# Tuning a nanobody against the E9imm peptide

The starting design is a 125-residue nanobody modelled against the E9imm peptide from Actinomycetes, possibly just one domain of it. All structures here are computed, and every verdict on binding comes from a prediction, with nothing measured.

Target: MGAVEMTRAEAVALVQRIMEADYASDDEVDGWLDRLDRALACPSGYVSDLIFWPPERELSADEVVGQALAYRPIAL

Starting nanobody: QVQLVESGGGSVQAGGSLRLSCAASGKTSNIVAMGWFRQAPGKEREGVAALNVYGGGTYYADSVKGRFTVSLDNAKNTVYLQMNSLKPEDTALYYCAAEAYDDDEPVGIQEWNYWGQGTQVTVSA

The two are predicted to dock like this:
Amino acid sequence: MGAVEMTRAEAVALVQRIMEADYASDDEVDGWLDRLDRALACPSGYVSDLIFWPPERELSADEVVGQALAYRPIAL
Amino acid sequence: QVQLVESGGGSVQAGGSLRLSCAASGKTSNIVAMGWFRQAPGKEREGVAALNVYGGGTYYADSVKGRFTVSLDNAKNTVYLQMNSLKPEDTALYYCAAEAYDDDEPVGIQEWNYWGQGTQVTVSA
């Protein structure tokens, strides 16, 4: 399995760039979203949904990363 | 950095109730999960109850389901453990714990990296 390594700050920065449309193409942003989903251990499309189709209100980049990190079940 | 301070421990008789509190301070926005663990003398530490800060999902050990409730007051950065129908087997040192990601920390590691000092709960027969 290919591990995607990313710090919290890097994830926030990448989400911020997506929100600001700071990318050259749809293929580039699709790659970034895929990288975020894998690094945050989320299903495909999860980060994109938080950014573009938030259920209640627009989230900051920091909030997107925080909510994505809470996707995983807690093991007691 | 995150600091956790528990309170609310004490002695009660079997069948009684207690509510534990854990106040979080510092960089609390980085917290993604909070929970309660316990350790009785001569036993390994075990998870009791936990919740996701953002998603609201709650998790319980089988031994406490239906008796204990974990909840969060976001305005006070405080997690609670309501313990009802207490049994002598619940006697232990109860710890608050948090999972938080500092800015330079990799997001791929799931780990309880902040811990309180513990608060003693003693349930007499």

Numbering runs sequentially along each chain, without an antibody scheme. The nanobody's CDR3 pairs its backbone with target Met6, Arg8 and Ala9, and also reaches Ala39, Leu40 and Leu69. CDR1 and CDR2 meet the target helix around Gly66 to Ala70, while all three loops contact the target's tail, Arg72 to Leu76. Each trial edits the baseline, meaning the best design so far.

## Trial 1

Tyrosine 54 to asparagine comes with glutamine 110 to methionine. Tyr54 lies against target Gly66 and Gln67, while Gln110 rests on target Arg72 and hydrogen-bonds to the Pro73 backbone.

Predicted affinity falls. Asn54 contacts target Ala70 instead, and Met110 only grazes Arg72. Losing the ring's coverage of the helix or the hydrogen bond could be responsible.

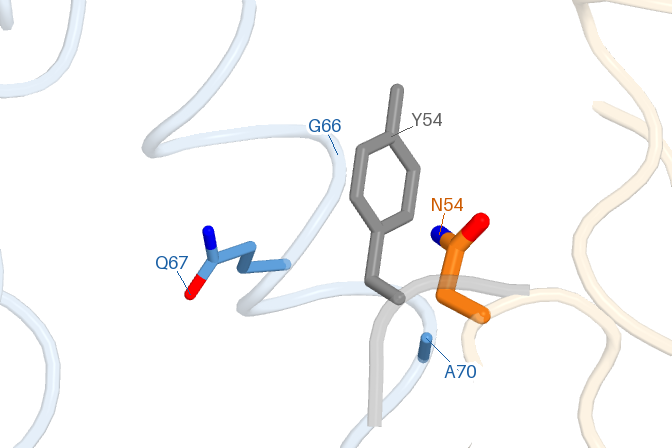
Tyrosine 54 to asparagine near target Gly66, Gln67 and Ala70, with old side chains gray, new ones orange and target residues blue. Throughout, dashed lines are the polar contacts of just the one model drawn; a bond that most other predictions lack is treated as absent in the text.

## Trial 2

Asparagine 52 to isoleucine joins tyrosine 54 to asparagine. Asn52 touches target Ala70 and Ile74 and hydrogen-bonds to the Ala70 backbone; Tyr54 covers Gly66 and Gln67.

This variant ranks lower. Ile52 keeps the packing but cannot make that bond, and Asn54 hardly reaches the target. Both trials with Asn54 suggest the ring matters, though neither isolates it.

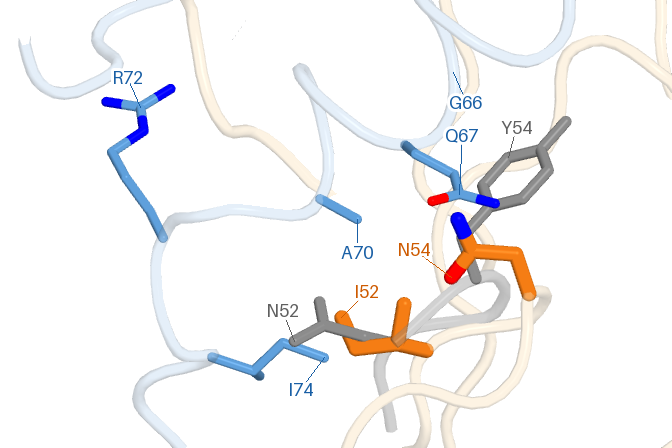
Asparagine 52 to isoleucine and tyrosine 54 to asparagine, near target Gly66, Gln67, Ala70 and Ile74.

## Trial 3

The edit is glutamine 110 to valine, replacing a side chain that contacts target Arg72 and Pro73.

The ranking is essentially unchanged. Val110 makes no lasting contact and Asn52 loses its packing, but the binder's Val32, Val107 and Ile109 pick up target Ala70, Thr7 and Arg72, respectively. Gln110 seems dispensable, which points toward position 54 in trial 1.

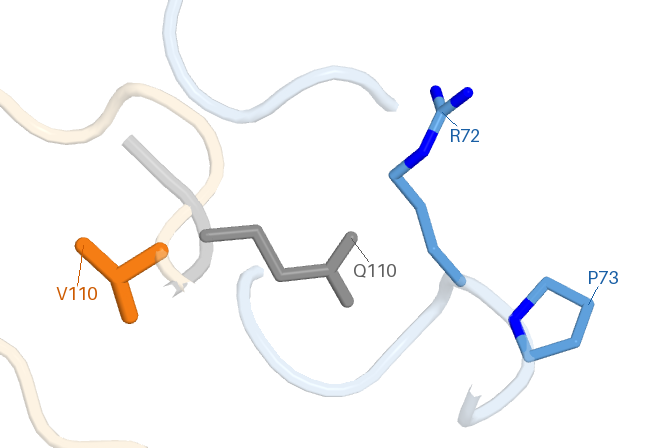
Glutamine 110 to valine beside target Arg72 and Pro73.

## Trial 4

Glycine 55 to glutamine accompanies aspartate 103 to threonine. Gly55 has no consistent contact, whereas Asp103 pairs backbones with target Arg8 and Ala9.

The predicted effect is negative. Gln55 hydrogen-bonds to target Tyr46, but Thr103 keeps only the Ala9 pairing. The binder's Asn30 and Tyr101 now bond to Arg8, and Tyr101 and Gln110 lose contacts with Arg72. This rearrangement may be costly, though either edit could be behind it.

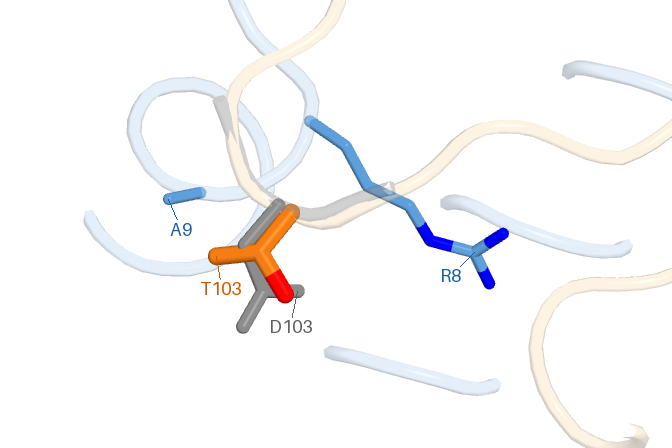
Aspartate 103 to threonine beside target Arg8 and Ala9.

## Trial 5

Leucine 51 to arginine changes a residue that just brushes target Ile74.

Predicted affinity holds steady. Arg51 is equally peripheral, which probably explains the tolerance. Nearby, the binder's Trp112 trades packing against Ile74 for a bond to the Ala75 backbone, and Tyr59 leaves Pro73.

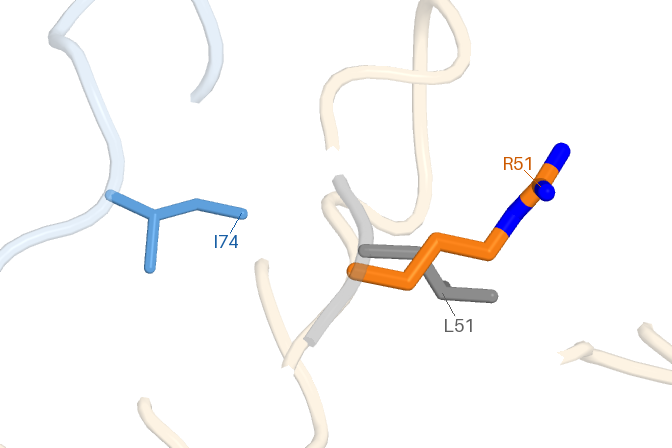
Leucine 51 to arginine near target Ile74.

## Trial 6

Glycine 55 to threonine is paired with aspartate 104 to glutamine. Gly55 stays clear of the target, and Asp104 skims its Thr7.

The pair is expected to hurt. Neither new residue makes substantial contact. Asn52 loses target Ile74, and Gln110 swaps packing against Arg72 for a backbone bond. These shifts explain little; the loop may need glycine's flexibility at 55, but both replacements came with another edit.

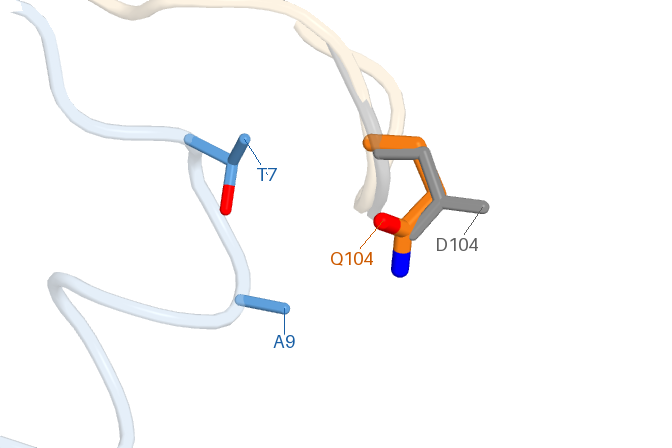
Aspartate 104 to glutamine near target Thr7 and Ala9.

## Trial 7

Valine 107 to alanine trims a residue nestled among target Met6, Arg8, Ala39, Leu40 and Leu69, its backbone paired with Met6.

Predicted affinity falls sharply, and the nanobody can no longer be placed reliably. Alanine can still form backbone bonds, so the likely cause is lost filling of this largely hydrophobic pocket.

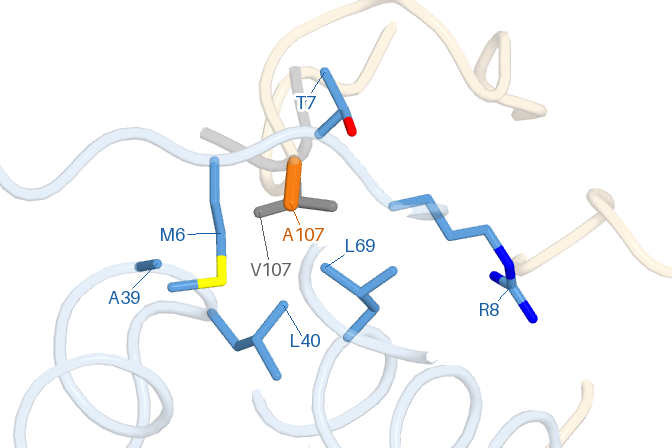
Valine 107 to alanine among target Met6, Arg8, Ala39, Leu40 and Leu69.

## Trial 8

Alanine 50 to valine comes with tyrosine 101 to lysine. Ala50 touches target Ile74; Tyr101 lies against target Arg8 and Leu69 and hydrogen-bonds to Arg72.

The variant ranks far lower, with no trustworthy binding geometry. Lysine removes the ring and brings positive charge near the target's arginines, a plausible penalty, though crowding by Val50 could also contribute.

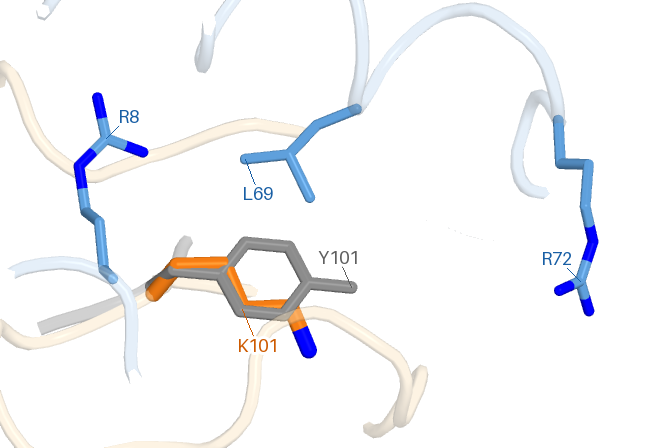
Tyrosine 101 to lysine near target Arg8, Leu69 and Arg72.

## Trial 9

Tyrosine 54 to phenylalanine is combined with valine 107 to glycine. Tyr54 covers target Gly66 and Gln67, and Val107 fills the pocket by Met6 and Leu40.

The predicted effect is strongly negative, and the placement is again uncertain. Given trial 7, emptying the pocket is probably explanation enough, so we learn little about Phe54.

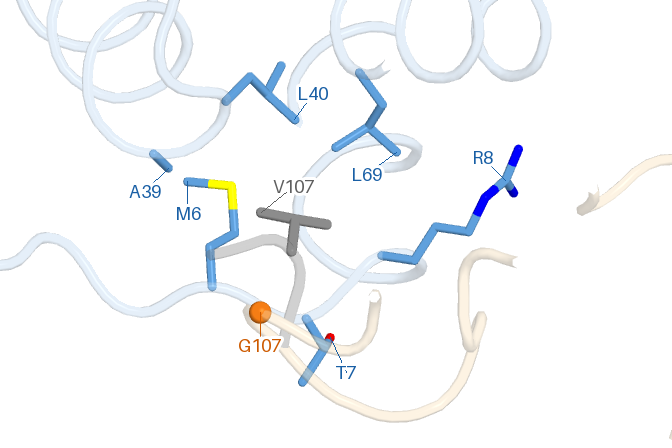
Valine 107 to glycine, overlaid on the baseline pose, among target Met6, Arg8, Ala39, Leu40 and Leu69.

## Trial 10

Glutamate 105 to threonine accompanies glycine 108 to alanine. Glu105 pairs backbones with target Arg8, while Gly108 lightly touches Ala39 and Arg72.

Predicted affinity rises, and both edits enter the baseline. Thr105 preserves the pairing, Ala108 makes a backbone hydrogen bond to target Arg72, and Asp103 now rests against Ala9. Alanine may stiffen the loop, or threonine may favor its extended shape; their contributions cannot be separated.

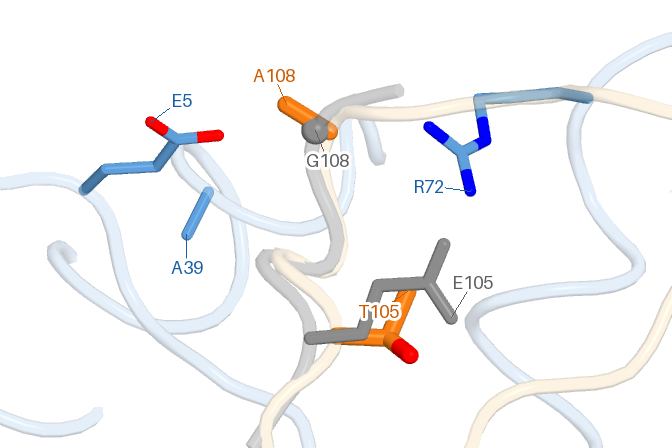
Glutamate 105 to threonine and glycine 108 to alanine, with target Glu5, Ala39 and Arg72.

## Trial 11

Proline 106 to aspartate alters a residue at the fringe of target Met6 and Thr7.

The ranking hardly moves. Asp106 sits near the like-charged target Glu5, but water may screen the repulsion at this edge of the interface.

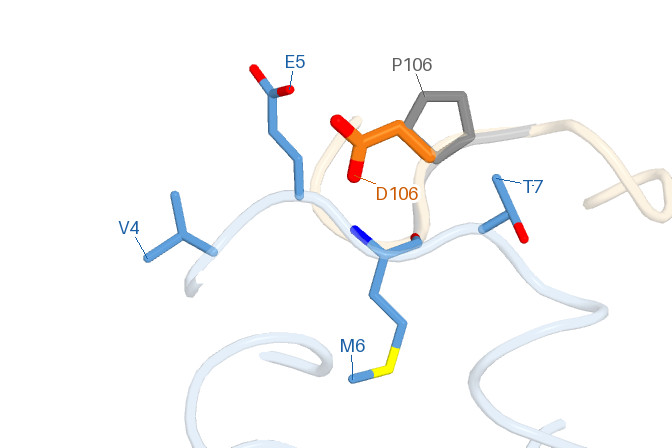
Proline 106 to aspartate near target Val4, Glu5, Met6 and Thr7.

## Trial 12

Alanine 50 to asparagine joins tyrosine 54 to phenylalanine. Ala50 contacts target Ile74, and in this baseline Tyr54 spans Gly66, Gln67 and Ala70.

The pair underperforms in silico. Phe54 keeps the same contacts, and Asn50 touches both target Ile74 and Leu76. A polar amide may suit those greasy neighbors poorly, although the missing tyrosine hydroxyl could also matter.

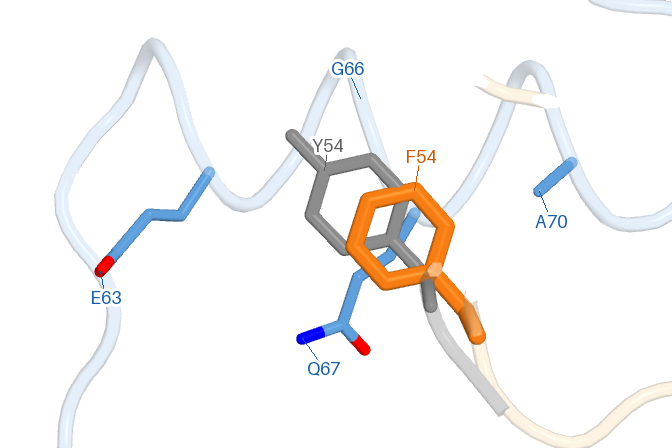
Tyrosine 54 to phenylalanine near target Glu63, Gly66, Gln67 and Ala70.

## Trial 13

Leucine 51 to valine comes with tyrosine 101 to glutamine. Leu51 grazes target Ile74, while Tyr101 engages Arg8, Leu69 and Arg72.

Predicted affinity falls. Val51 remains peripheral, and Gln101 offers only a hydrogen bond to target Arg8. The binder's Val107 also loses Leu69, and Tyr54 loses Ala70. Since position 51 tolerated arginine, the missing ring is the likelier cause.

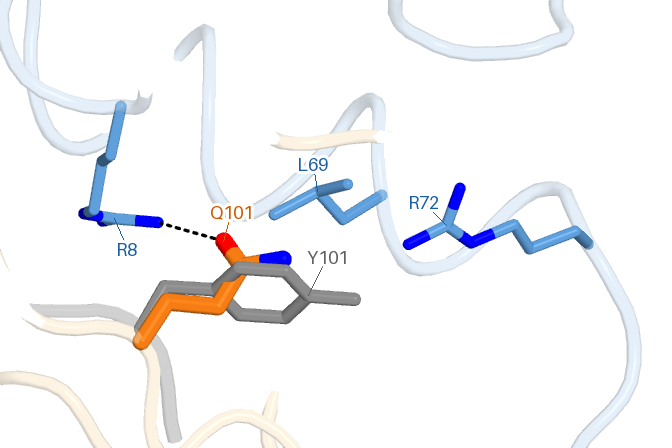
Tyrosine 101 to glutamine near target Arg8, Leu69 and Arg72.

## Trial 14

Threonine 105 to aspartate changes a residue whose backbone pairs with target Arg8.

The predicted effect is neutral. The pairing survives, and Arg8 gains a hydrogen bond from the binder's Asn30 and a salt bridge with Asp103, without evident benefit. Position 105 seems to work mainly through its backbone.

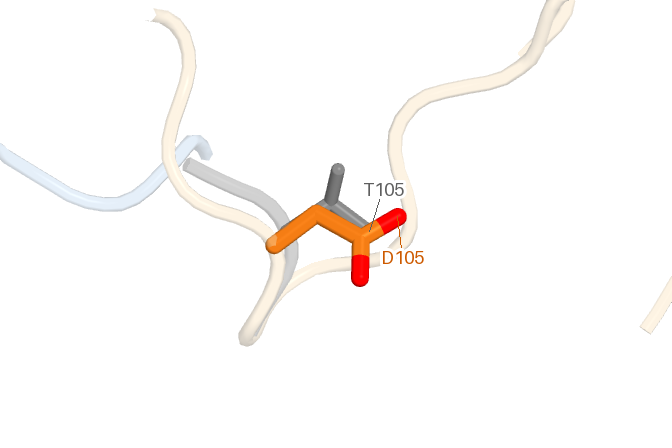
Threonine 105 to aspartate, with no target residue close enough to draw.

## Trial 15

Asparagine 52 to threonine replaces a residue that touches target Ile74 and hydrogen-bonds to Ala70.

The variant ranks about level. Thr52 keeps only Ile74, while the binder's Asn30 bonds to target Arg8. The Ala70 bond appears optional, again pointing toward position 54 in trial 2.

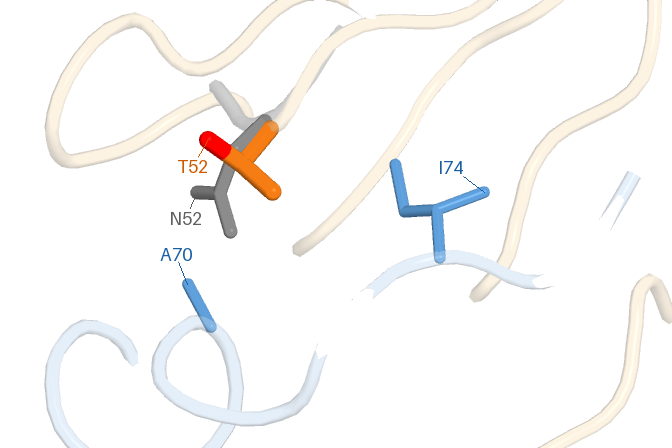
Asparagine 52 to threonine beside target Ala70 and Ile74.

## Trial 16

Tyrosine 59 to leucine swaps a ring lying along target Pro73, Ile74 and Leu76.

This edit outperforms the baseline in silico and is kept. Leu59 contacts target Ile74, Ala75 and Leu76, and the binder's framework Phe37 now meets Leu76. Ala33 and Ala50 lose Ile74, and Asn52 loses its packing against Ala70. The smaller, branched side chain may let the hydrophobic tail settle closer to the framework.

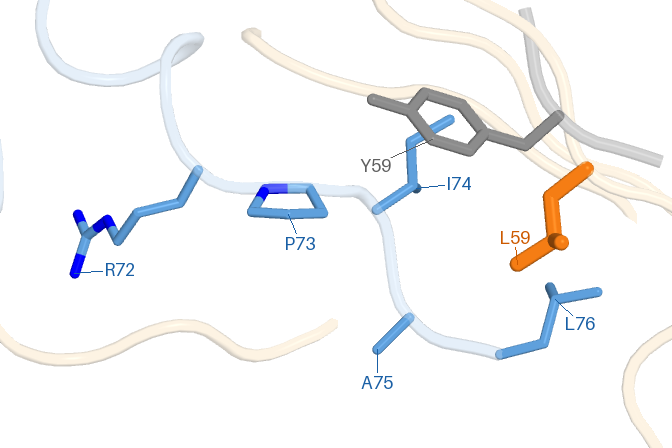
Tyrosine 59 to leucine along target Arg72 to Leu76.

## The resulting design

The best design carries tyrosine 59 to leucine, glutamate 105 to threonine and glycine 108 to alanine. It ranks far higher than the start, and its predicted interface is moderately confident.

Final nanobody: QVQLVESGGGSVQAGGSLRLSCAASGKTSNIVAMGWFRQAPGKEREGVAALNVYGGGTLYADSVKGRFTVSLDNAKNTVYLQMNSLKPEDTALYYCAAEAYDDDTPVAIQEWNYWGQGTQVTVSA

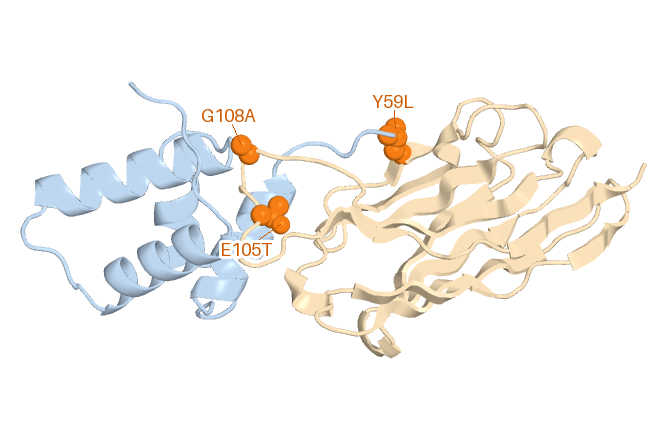
The final complex, with the target pale blue, the binder pale orange and the changed side chains as orange spheres.

## What this target wants

The predictions favor a CDR3 whose backbone pairs with target Met6, Arg8 and Ala9, anchored by Val107 in the pocket by Leu40 and Leu69. They favor leucine over tyrosine at binder position 59, against the target's hydrophobic tail, and Thr105 with Ala108 as a pair. Tyr101, between target Arg8 and Arg72, and Tyr54, on the target helix, also look worth keeping, although neither was changed alone.

Shrinking Val107 is the clearest thing to avoid. On weaker evidence, the predictions disfavor enlarging Ala50 or replacing Gly55. Binder positions 51, 52, 105, 106 and 110 each tolerate a substitution, and extra polar contacts alone do not reliably raise predicted affinity.